Nanobody design against an immunoglobulin domain-containing protein

Target, from Boreoeutheria (possibly one domain of the protein): MVSAVLSLLCLGLCLGSEDEMKNEKLPKPHLRALPGSEIERHSNVTFQCQSEVQNATFMLGKLQDSGYKQEQNTVGQHAEFLLVDLDPEDAGQYFCAYRTMASHEWSEKSDHLQLTVTDNLDGGRGSPPAKK

Starting binder, a 122-residue nanobody (VHH): QVQLAESGGGLVQAGGSLRLSCAASGRTDGLFYMGWFRQAPGKERDFVAGIRWSSGSTYYADSVKGRFTITRDNYKNTLYLQMDSLKPEDTAVYYCKGSYIDTREGVQNKVWGQGTLVTVSS

Predicted starting complex, target first:
């Protein structure tokens, strides 16, 4: 699947990253939200990030907010990130990634997961903005 | 734990100005968002302005754009709201809100201040 891509990467990442090329193929993880990705205001959501590899540490990120980053220090095959008492500004697209003991770089990002936070009251009032 | 303390509220004539402050203390290293909300009597708490703590990107409710300015001081972990051209409909209790990641637990949470009253008289 990635043989041709590996050849091109070798041209661009000569000598200085050969050890890192052993670990360059890190399959992207799977991100899901519990109980779901459409959450009522003031409820909680748990993001679960699952890798195909063992002995990984995980991060949760948010699109268009590079300052947002949650890291888990526990090594495993998955991580859980709890978000408490959600409001509309917590809405947005989330992703996760992992790294192993051998990798110095994060894996490819998971598919993005859109979190939607609903306001049970009329949306015509000046609701807090969704994450931009 | 993060604690928030608001100050700067008071009584002002229409057309006047006030500056609100919100000092964040405690474990503020995980703070990623702060904002101002307001609640008029008998109404729900409405968004006024917010700021992404790291980038400084700002967001405003339409009703305050051009009149209010949100700023921050990262060294003091203090949020400010400069309110100009005040109108009677701006009368409310103003609340400071902080969103933070508790890095020990890996949990995202939020905290509110106690509120500061702003009264704009005609």
């Amino acid at each position: 699947m990635v043989s041709a891509v590996l050849s091109l990467l070798c041209l661009g990442l000569c000598l200085g990253s050969e050890d890192e090329m052993k670990n360059e193929k890190l399959p992207k993880p799977h991100l899901r939200a519990l109980p779901g990705s459409e959450i009522e205001r003031h409820s909680n959501v748990t993001f679960q990030c699952q890798s195909e590899v063992q002995n990984a540490t995980f991060m949760l990120g948010k699109l268009q907010d590079s300052g947002y980053k949650q890291e888990q220090n526990t090594v495993g095959q998955h991580a859980e990130f709890l978000l408490v008492d959600l409001d509309p500004e917590d809405a947005g697209q989330y992703f996760c990634a992992y790294r192993t003991m051998a990798s110095h770089e994060w894996s490819e990002k998971s598919d993005h997961l859109q979190l939607t936070v609903t306001d049970n009251l009329d949306g015509g009032r000046g609701s807090p903005p969704a994450k931009k | 734990q993060v604690q928030l303390a608001e100050s700067g509220g008071g009584l002002v004539q229409a057309g006047g100005s006030l500056r609100l402050s919100c000092a964040a203390s405690g474990r503020t290293d995980g703070l990623f968002y702060m904002g101002w909300f307001r609640q008029a009597p008998g109404k729900e708490r409405d968004f006024v302005a917010g700021i992404r703590w790291s980038s400084g990107s700002t967001y405003y409710a339409d009703s305050v754009k051009g009149r209010f300015t949100i700023t921050r001081d990262n060294y003091k972990n203090t949020l400010y709201l400069q309110m100009d051209s005040l109108k009677p409909e701006d009368t409310a209790v103003y609340y400071c809100k902080g969103s933070y990641i508790d890095t020990r637990e890996g949990v995202q949470n939020k905290v509110w201040g106690q509120g500061t009253l702003v009264t704009v008289s005609s």

The site comprised target strand residues Lys62, Gln70 to Gln72 and Glu80 to Val84, loop residues including Asp65, Tyr68, Asp85 and Asp87, and helical Glu89 and Asp90. It offered an exposed strand edge and hydrophobic side chains beside an acidic patch. Numbering runs sequentially along each chain, without an antibody scheme. All structures and effects on binding described here were computed, not measured in a laboratory.

Round 1. The prediction for Phe32Tyr/Ile101Pro was a large setback. In the starting binder, Phe32 in CDR1 lay against target Tyr68, and Ile101 in CDR3 against Tyr68 and Gln70. The variant could not be placed reliably on the target. Proline may have distorted the loop, but the added hydroxyl at 32 could also have contributed.

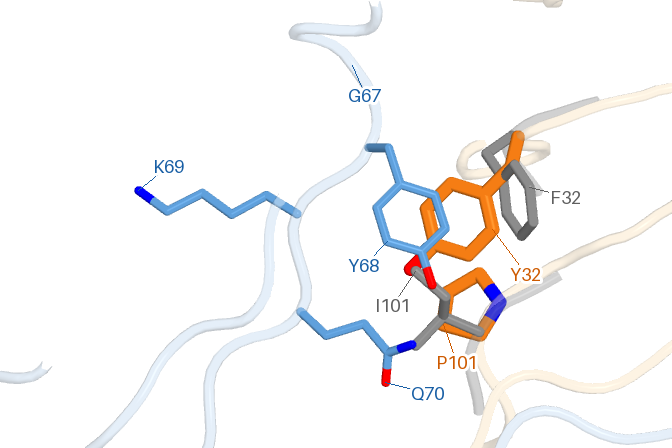
Phe32Tyr/Ile101Pro beside target Tyr68 and Gln70, with old side chains in gray, new ones in orange and target residues in blue. Here and below, any dashes link polar atoms that lie close in one sampled model; the text follows the consensus of the predictions, so the two can differ.

Round 2. Lys97Gln/Ser99Gly was computed to be highly detrimental. In CDR3, Lys97 had formed salt bridges with target Asp87 and Glu89, while Ser99 only grazed Glu89. No dependable binding mode remained. Removing a positive charge from the acidic patch was a plausible cause, although glycine may also have loosened the loop.

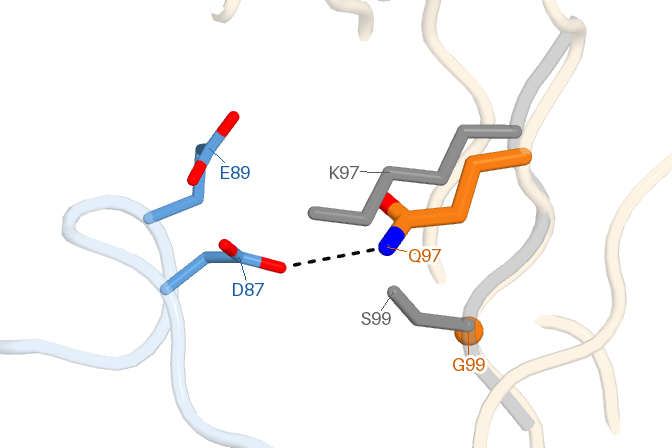
Lys97Gln/Ser99Gly with target Asp87 and Glu89.

Round 3. The Arg52His/Ile101Thr binder was expected to grip the target far less tightly. Arg52 in CDR2 had paired with target Asp65, despite lying near the positive Lys62. Histidine is shorter and mostly uncharged, and threonine offers less hydrophobic surface to target Tyr68. Either could have mattered, and the variant's position was too uncertain to tell.

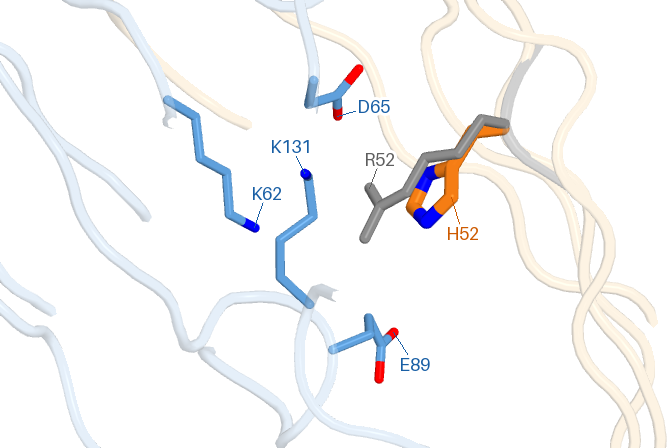
Arg52His, laid onto the earlier design's pose, with target Lys62, Asp65 and Glu89.

Round 4. With Arg52Glu/Lys110Arg, predicted binding dropped sharply. Lys110 in CDR3 had lain against target Asp85, hydrogen-bonded to its backbone and formed salt bridges with Asp87 and Asp90. Arginine preserved that charge in a bulkier form, whereas glutamate at 52 risked repelling target Asp65. No credible complex emerged to distinguish these effects.

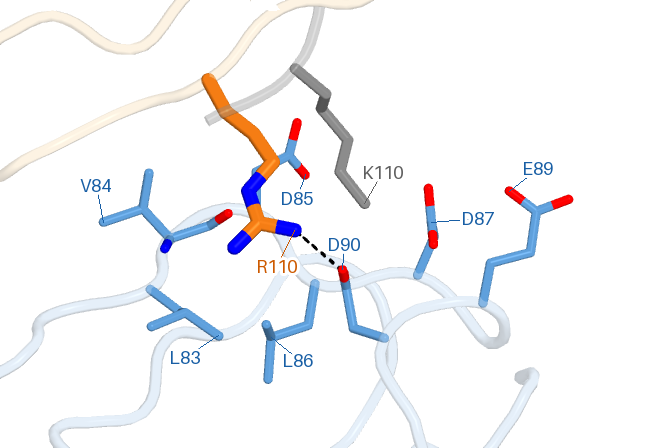
Lys110Arg with target Asp85, Asp87, Glu89 and Asp90.

Round 5. Tyr33Trp/Val107Leu had lower predicted affinity than the best design so far, still the starting binder. Trp33 in CDR1 rested on target Glu89 as tyrosine had, and Leu107 in CDR3 on target Leu82 as valine had. The larger side chains found no new partners, and the salt bridge from framework Glu44 to target Arg125 disappeared. These contacts did not clearly explain the decline.

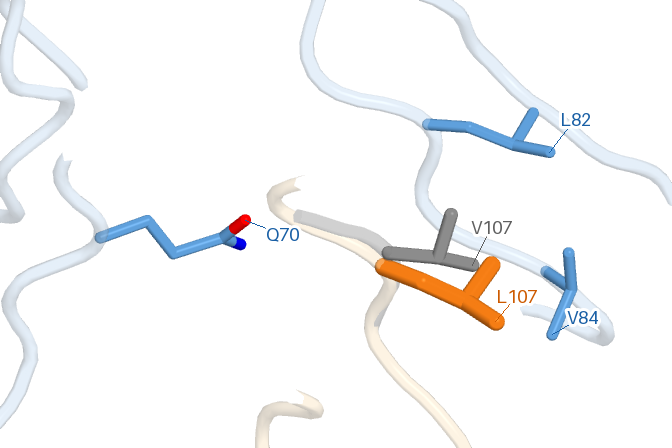
Val107Leu with target Gln70, Leu82 and Val84.

Round 6. The prediction for Thr103Asn was an improvement. Thr103 in CDR3 had made no lasting contact, whereas asparagine hydrogen-bonded to the backbone of target Glu71. Binder Gly106 also gained a backbone-to-backbone hydrogen bond with target Leu82, suggesting that the longer amide helped seat the loop along the strand. The Glu44 salt bridge was lost here too, so it was evidently dispensable. This variant became the best design so far.

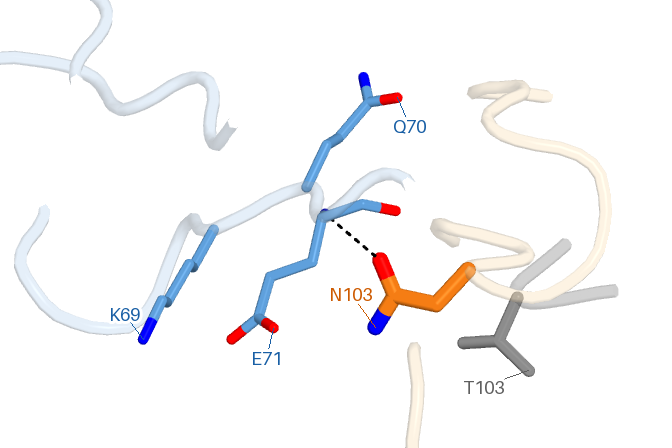
Thr103Asn with target Lys69, Gln70 and Glu71.

Round 7. Ser99Asn/Ile101Leu was computed to be detrimental. Asn99 hydrogen-bonded to target Glu89, which serine had scarcely reached, and Leu101 touched Lys69 as well as Tyr68 and Gln70. The backbone of binder Val107 also gained a hydrogen bond to target Gln70. The added contacts left the decline unexplained, and the replacements were dropped.

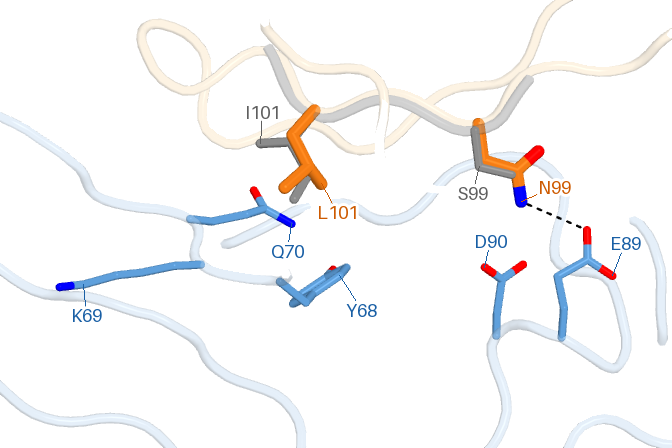
Ser99Asn/Ile101Leu with target Tyr68, Lys69, Gln70, Glu89 and Asp90.

Round 8. The Lys110Asn binder was expected to hold the target far less tightly. Lys110 had been contacting target Asp85 and forming a salt bridge with Asp87. With the shorter, neutral asparagine, no trustworthy placement was found. In this design, the lysine's charge or reach apparently helped hold CDR3 on the acidic patch.

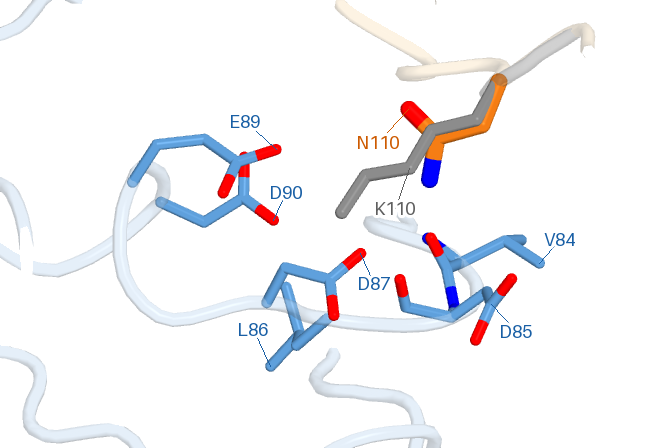
Lys110Asn, laid onto the earlier design's pose, with target Asp85, Asp87 and Asp90.

Round 9. Given Arg52Ser/Gln108Thr, modelled binding fell steeply. Arg52 had engaged target Asp65 and the backbone of Glu89. Gln108 in CDR3 had hydrogen-bonded to target Tyr68 and Asp90 and nestled against Tyr68 and Leu83, while its backbone paired with Leu82 and Val84. Both replacements shortened well-connected side chains, and the resulting complex was too uncertain to apportion the loss.

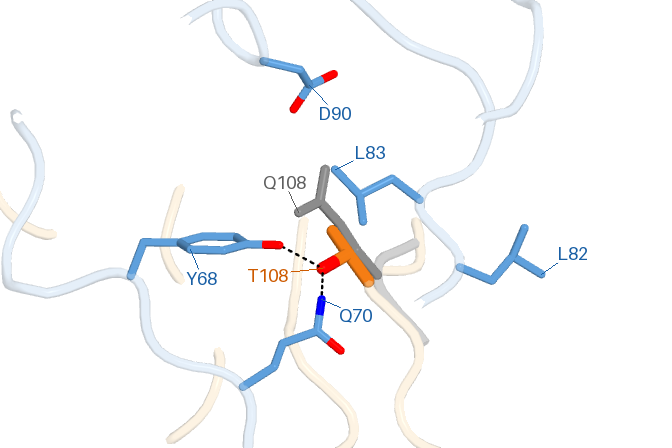
Gln108Thr with target Tyr68, Gln70, Leu82, Leu83 and Asp90.

Round 10. Lys97Leu/Ile101Val had much lower predicted affinity than the best design so far, and no settled position on the target. Leucine could not reproduce the salt bridges to target Asp87 and Glu89, and valine offered less surface to Tyr68 and Gln70. As in round 2, a large loss accompanied removal of Lys97, though again alongside another replacement.

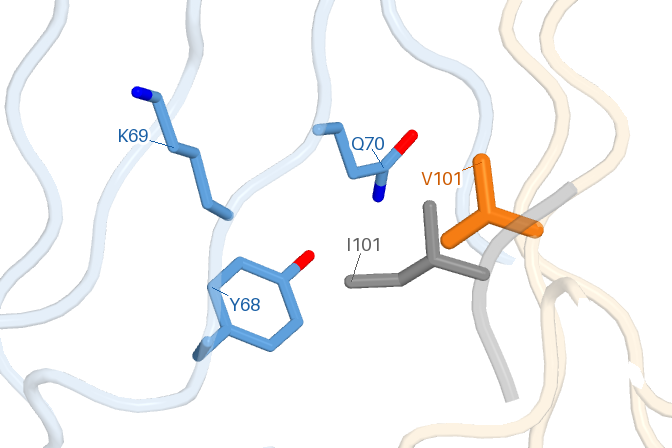
Ile101Val with target Tyr68, Lys69 and Gln70.

Round 11. The prediction for Tyr33Arg/Val107Ile was an improvement. Tyr33 had simply rested on target Glu89; arginine added salt bridges with Glu89 and Asp90 and a hydrogen bond to the Glu89 backbone. Ile107 stayed against target Leu82. The binder shifted, bringing its Phe47 and Tyr59 onto Glu89 and giving its Arg45 a backbone hydrogen bond with target Arg41. Arg33 now lay near target Lys62, while Arg52 no longer did. Charge pairing was the likeliest benefit, though neither replacement was tried alone. Both were carried forward.

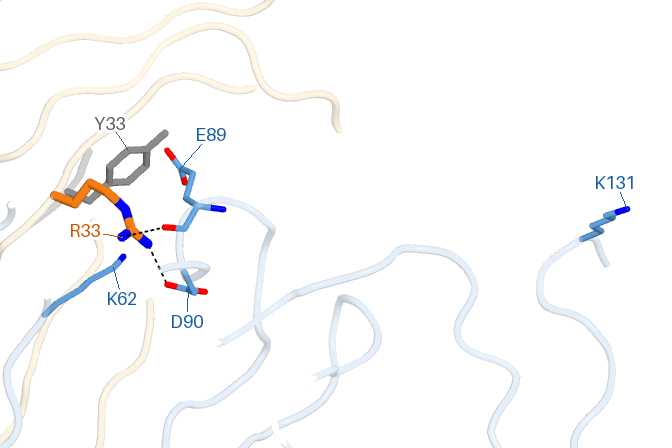
Tyr33Arg with target Lys62, Glu89 and Asp90.

Round 12. Gly106Asp/Asn109Ser was computed to be strongly detrimental. In CDR3, Asp106 retained the backbone bond to target Leu82 and added a hydrogen bond to Gln72. However, Ser109 only brushed target Val84, where asparagine had sat snugly, and binder Asn103 lost its hold on Glu71. Those losses, or a new negative charge near an acidic surface, may have outweighed the gain.

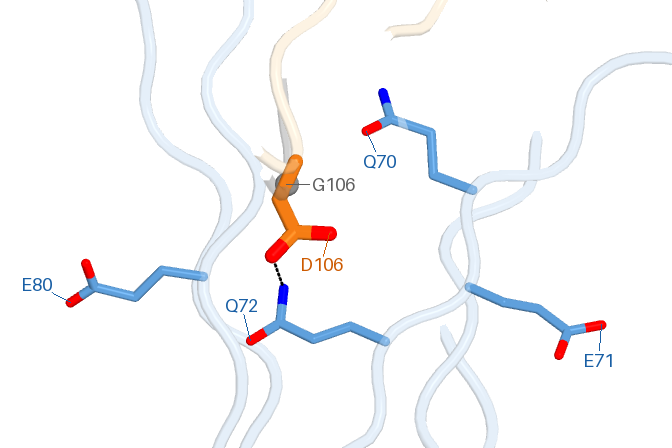
Gly106Asp with target Gln70, Glu71, Gln72 and Glu80.

Round 13. The Gly106Leu binder was expected to grip about as tightly as the best design so far. Leucine kept the backbone bond to target Leu82 and settled against Gln72 and Phe81, while binder Arg45 lost its bond to target Arg41. Position 106 thus appeared to have room for a side chain, but filling it brought no net benefit. Glycine was retained.

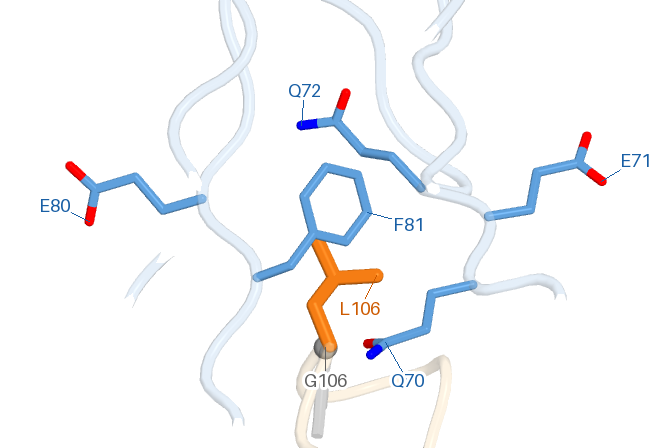
Gly106Leu with target Gln72, Glu80 and Phe81.

Round 14. With Tyr59Pro/Gln108Asn, predicted binding dropped greatly. Proline in CDR2 hardly reached target Glu89, which tyrosine had covered and hydrogen-bonded. Asn108 kept the backbone pairing and the hydrogen bond to target Tyr68, but lost the bond to Asp90 and the packing against Tyr68. Binder Lys97 lost its salt bridge with Glu89, and Lys110 moved from target Asp85 toward Val84 and Asp90. Both replacements probably weakened the hold on the acidic patch.

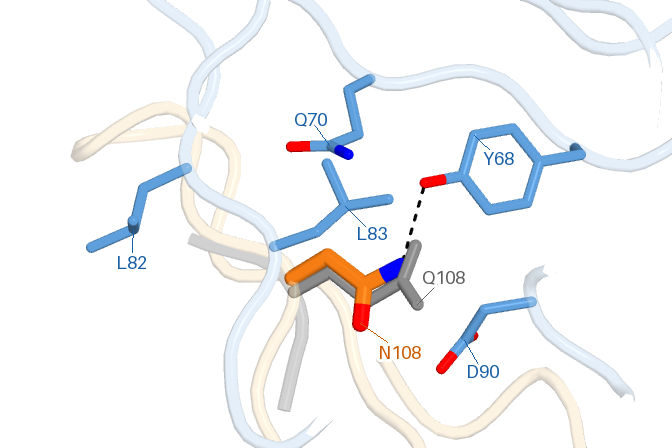
Gln108Asn with target Tyr68, Leu82, Leu83 and Asp90.

Round 15. Tyr59Asn had lower predicted affinity than the best design so far. Tyrosine had both packed against and hydrogen-bonded to target Glu89, whereas asparagine made no persistent contact. Although an amide can bond to a carboxylate, this one was probably too short to span the gap.

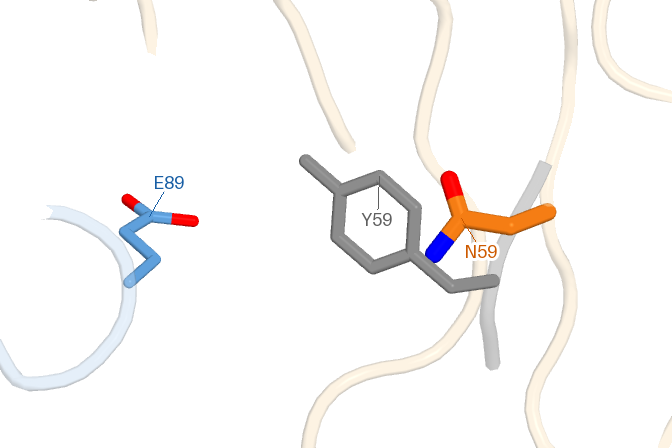
Tyr59Asn with target Glu89.

Round 16. The prediction for Asn109Asp/Lys110Asn was an improvement, and both replacements were kept. Asp109 stayed against target Val84. Asn110 preserved the hydrogen bond to the Asp85 backbone but gave up the salt bridges with Asp85 and Asp87. The binder shifted, bringing framework Phe37 onto target Asp87, while Phe47 and Tyr59 stopped packing against Glu89. The contacts alone did not explain the gain. Lys110Asn had fared very badly in round 8, so its effect appeared to depend on context, perhaps on Asp109 or on Arg33 now supplying positive charge to the patch.

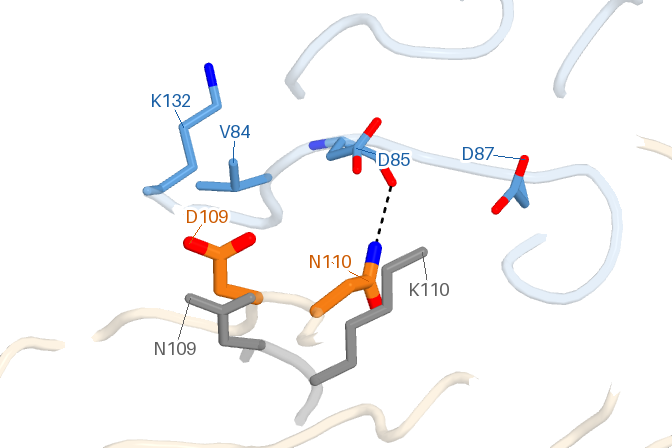
Asn109Asp/Lys110Asn with target Val84, Asp85, Asp87 and Lys132.

Round 17. Tyr59Ser was computed to be detrimental. Serine still hydrogen-bonded to target Glu89, but binder Phe37 lost contact with Asp87 and Lys97 lost its salt bridge with Glu89. A hydroxyl alone was therefore insufficient, and the tyrosine's length and bulk may have helped keep the surrounding contacts aligned.

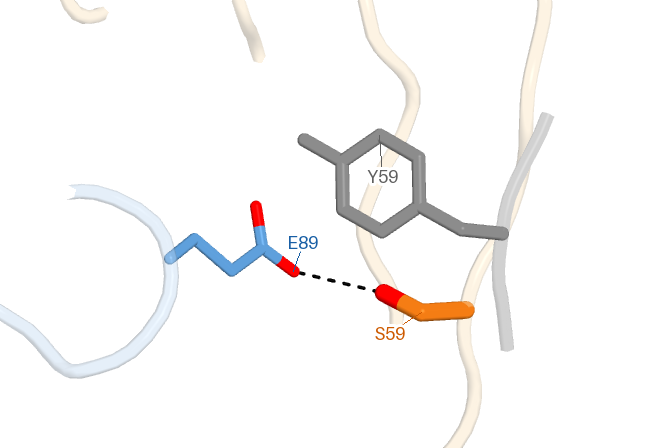
Tyr59Ser with target Glu89.

Round 18. The Gln108Thr binder was expected to grip the target much less tightly. Threonine retained the backbone pairing, the packing against target Tyr68 and Leu83, and the hydrogen bonds to Tyr68 and Gln70, but no longer reached Asp90. The binder shifted, and its Arg52 lost the salt bridge with target Asp65. Since asparagine had also missed Asp90, glutamine's length seemed to be what linked the strand contacts to the acidic patch.

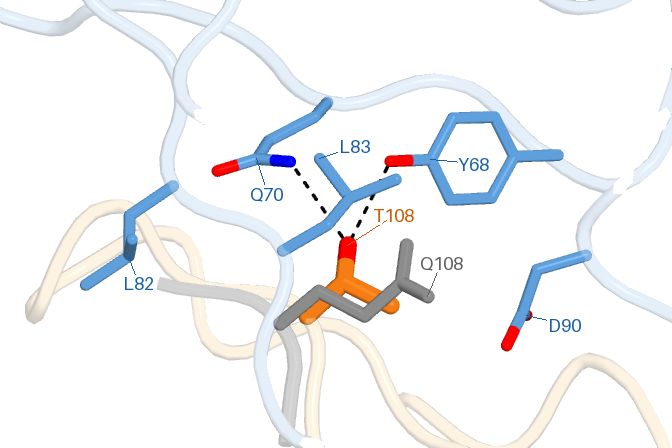
Gln108Thr with target Tyr68, Gln70, Leu83 and Asp90.

The best design overall came from round 16 and carried Tyr33Arg/Thr103Asn/Val107Ile/Asn109Asp/Lys110Asn. It was predicted to bind far better than the starting nanobody, with a confidently modelled interface.

Final binder: QVQLAESGGGLVQAGGSLRLSCAASGRTDGLFRMGWFRQAPGKERDFVAGIRWSSGSTYYADSVKGRFTITRDNYKNTLYLQMDSLKPEDTAVYYCKGSYIDNREGIQDNVWGQGTLVTVSS

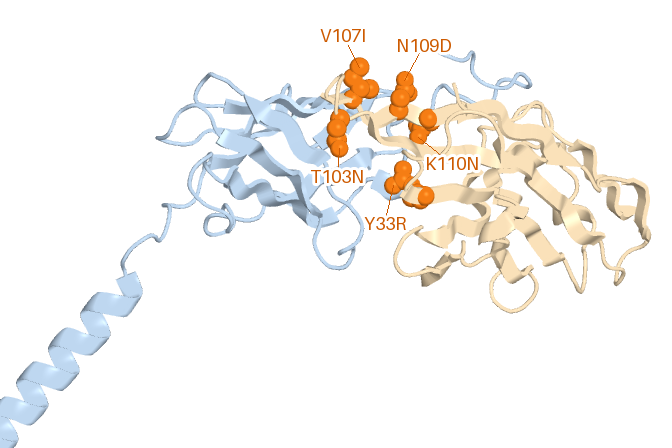
The whole final complex, with the target in pale blue, the binder in pale orange and side chains that differ from the start as orange spheres.

For this target, the predictions favored a CDR3 laid along the strand edge, with the backbones of binder residues 106 and 108 bonded to target Leu82 and Val84. Gln108 was central, its long amide side chain reaching target Tyr68, Gln70 and Asp90, and Asn103 secured the loop at the Glu71 backbone. The best design also placed hydrophobic Phe32 and Ile101 on target Tyr68 and Ile107 on Leu82, though none of these positions was varied alone.

At the acidic residues, the predictions favored long, positive binder side chains: Arg33 for target Glu89 and Asp90, Lys97 for Asp87 and Glu89, and Arg52 for Asp65, all on the evidence of paired replacements. Position 59 did best with tyrosine reaching Glu89. Neutral Asn110 was favored only in a design that also held Asp109 and Arg33. The changes to avoid were shortening Gln108 or Tyr59 and, less certainly, removing the positive charge at 52 or 97 or replacing Ile101. Extra contacts around binder positions 99, 101 and 106 did not in themselves improve predicted binding.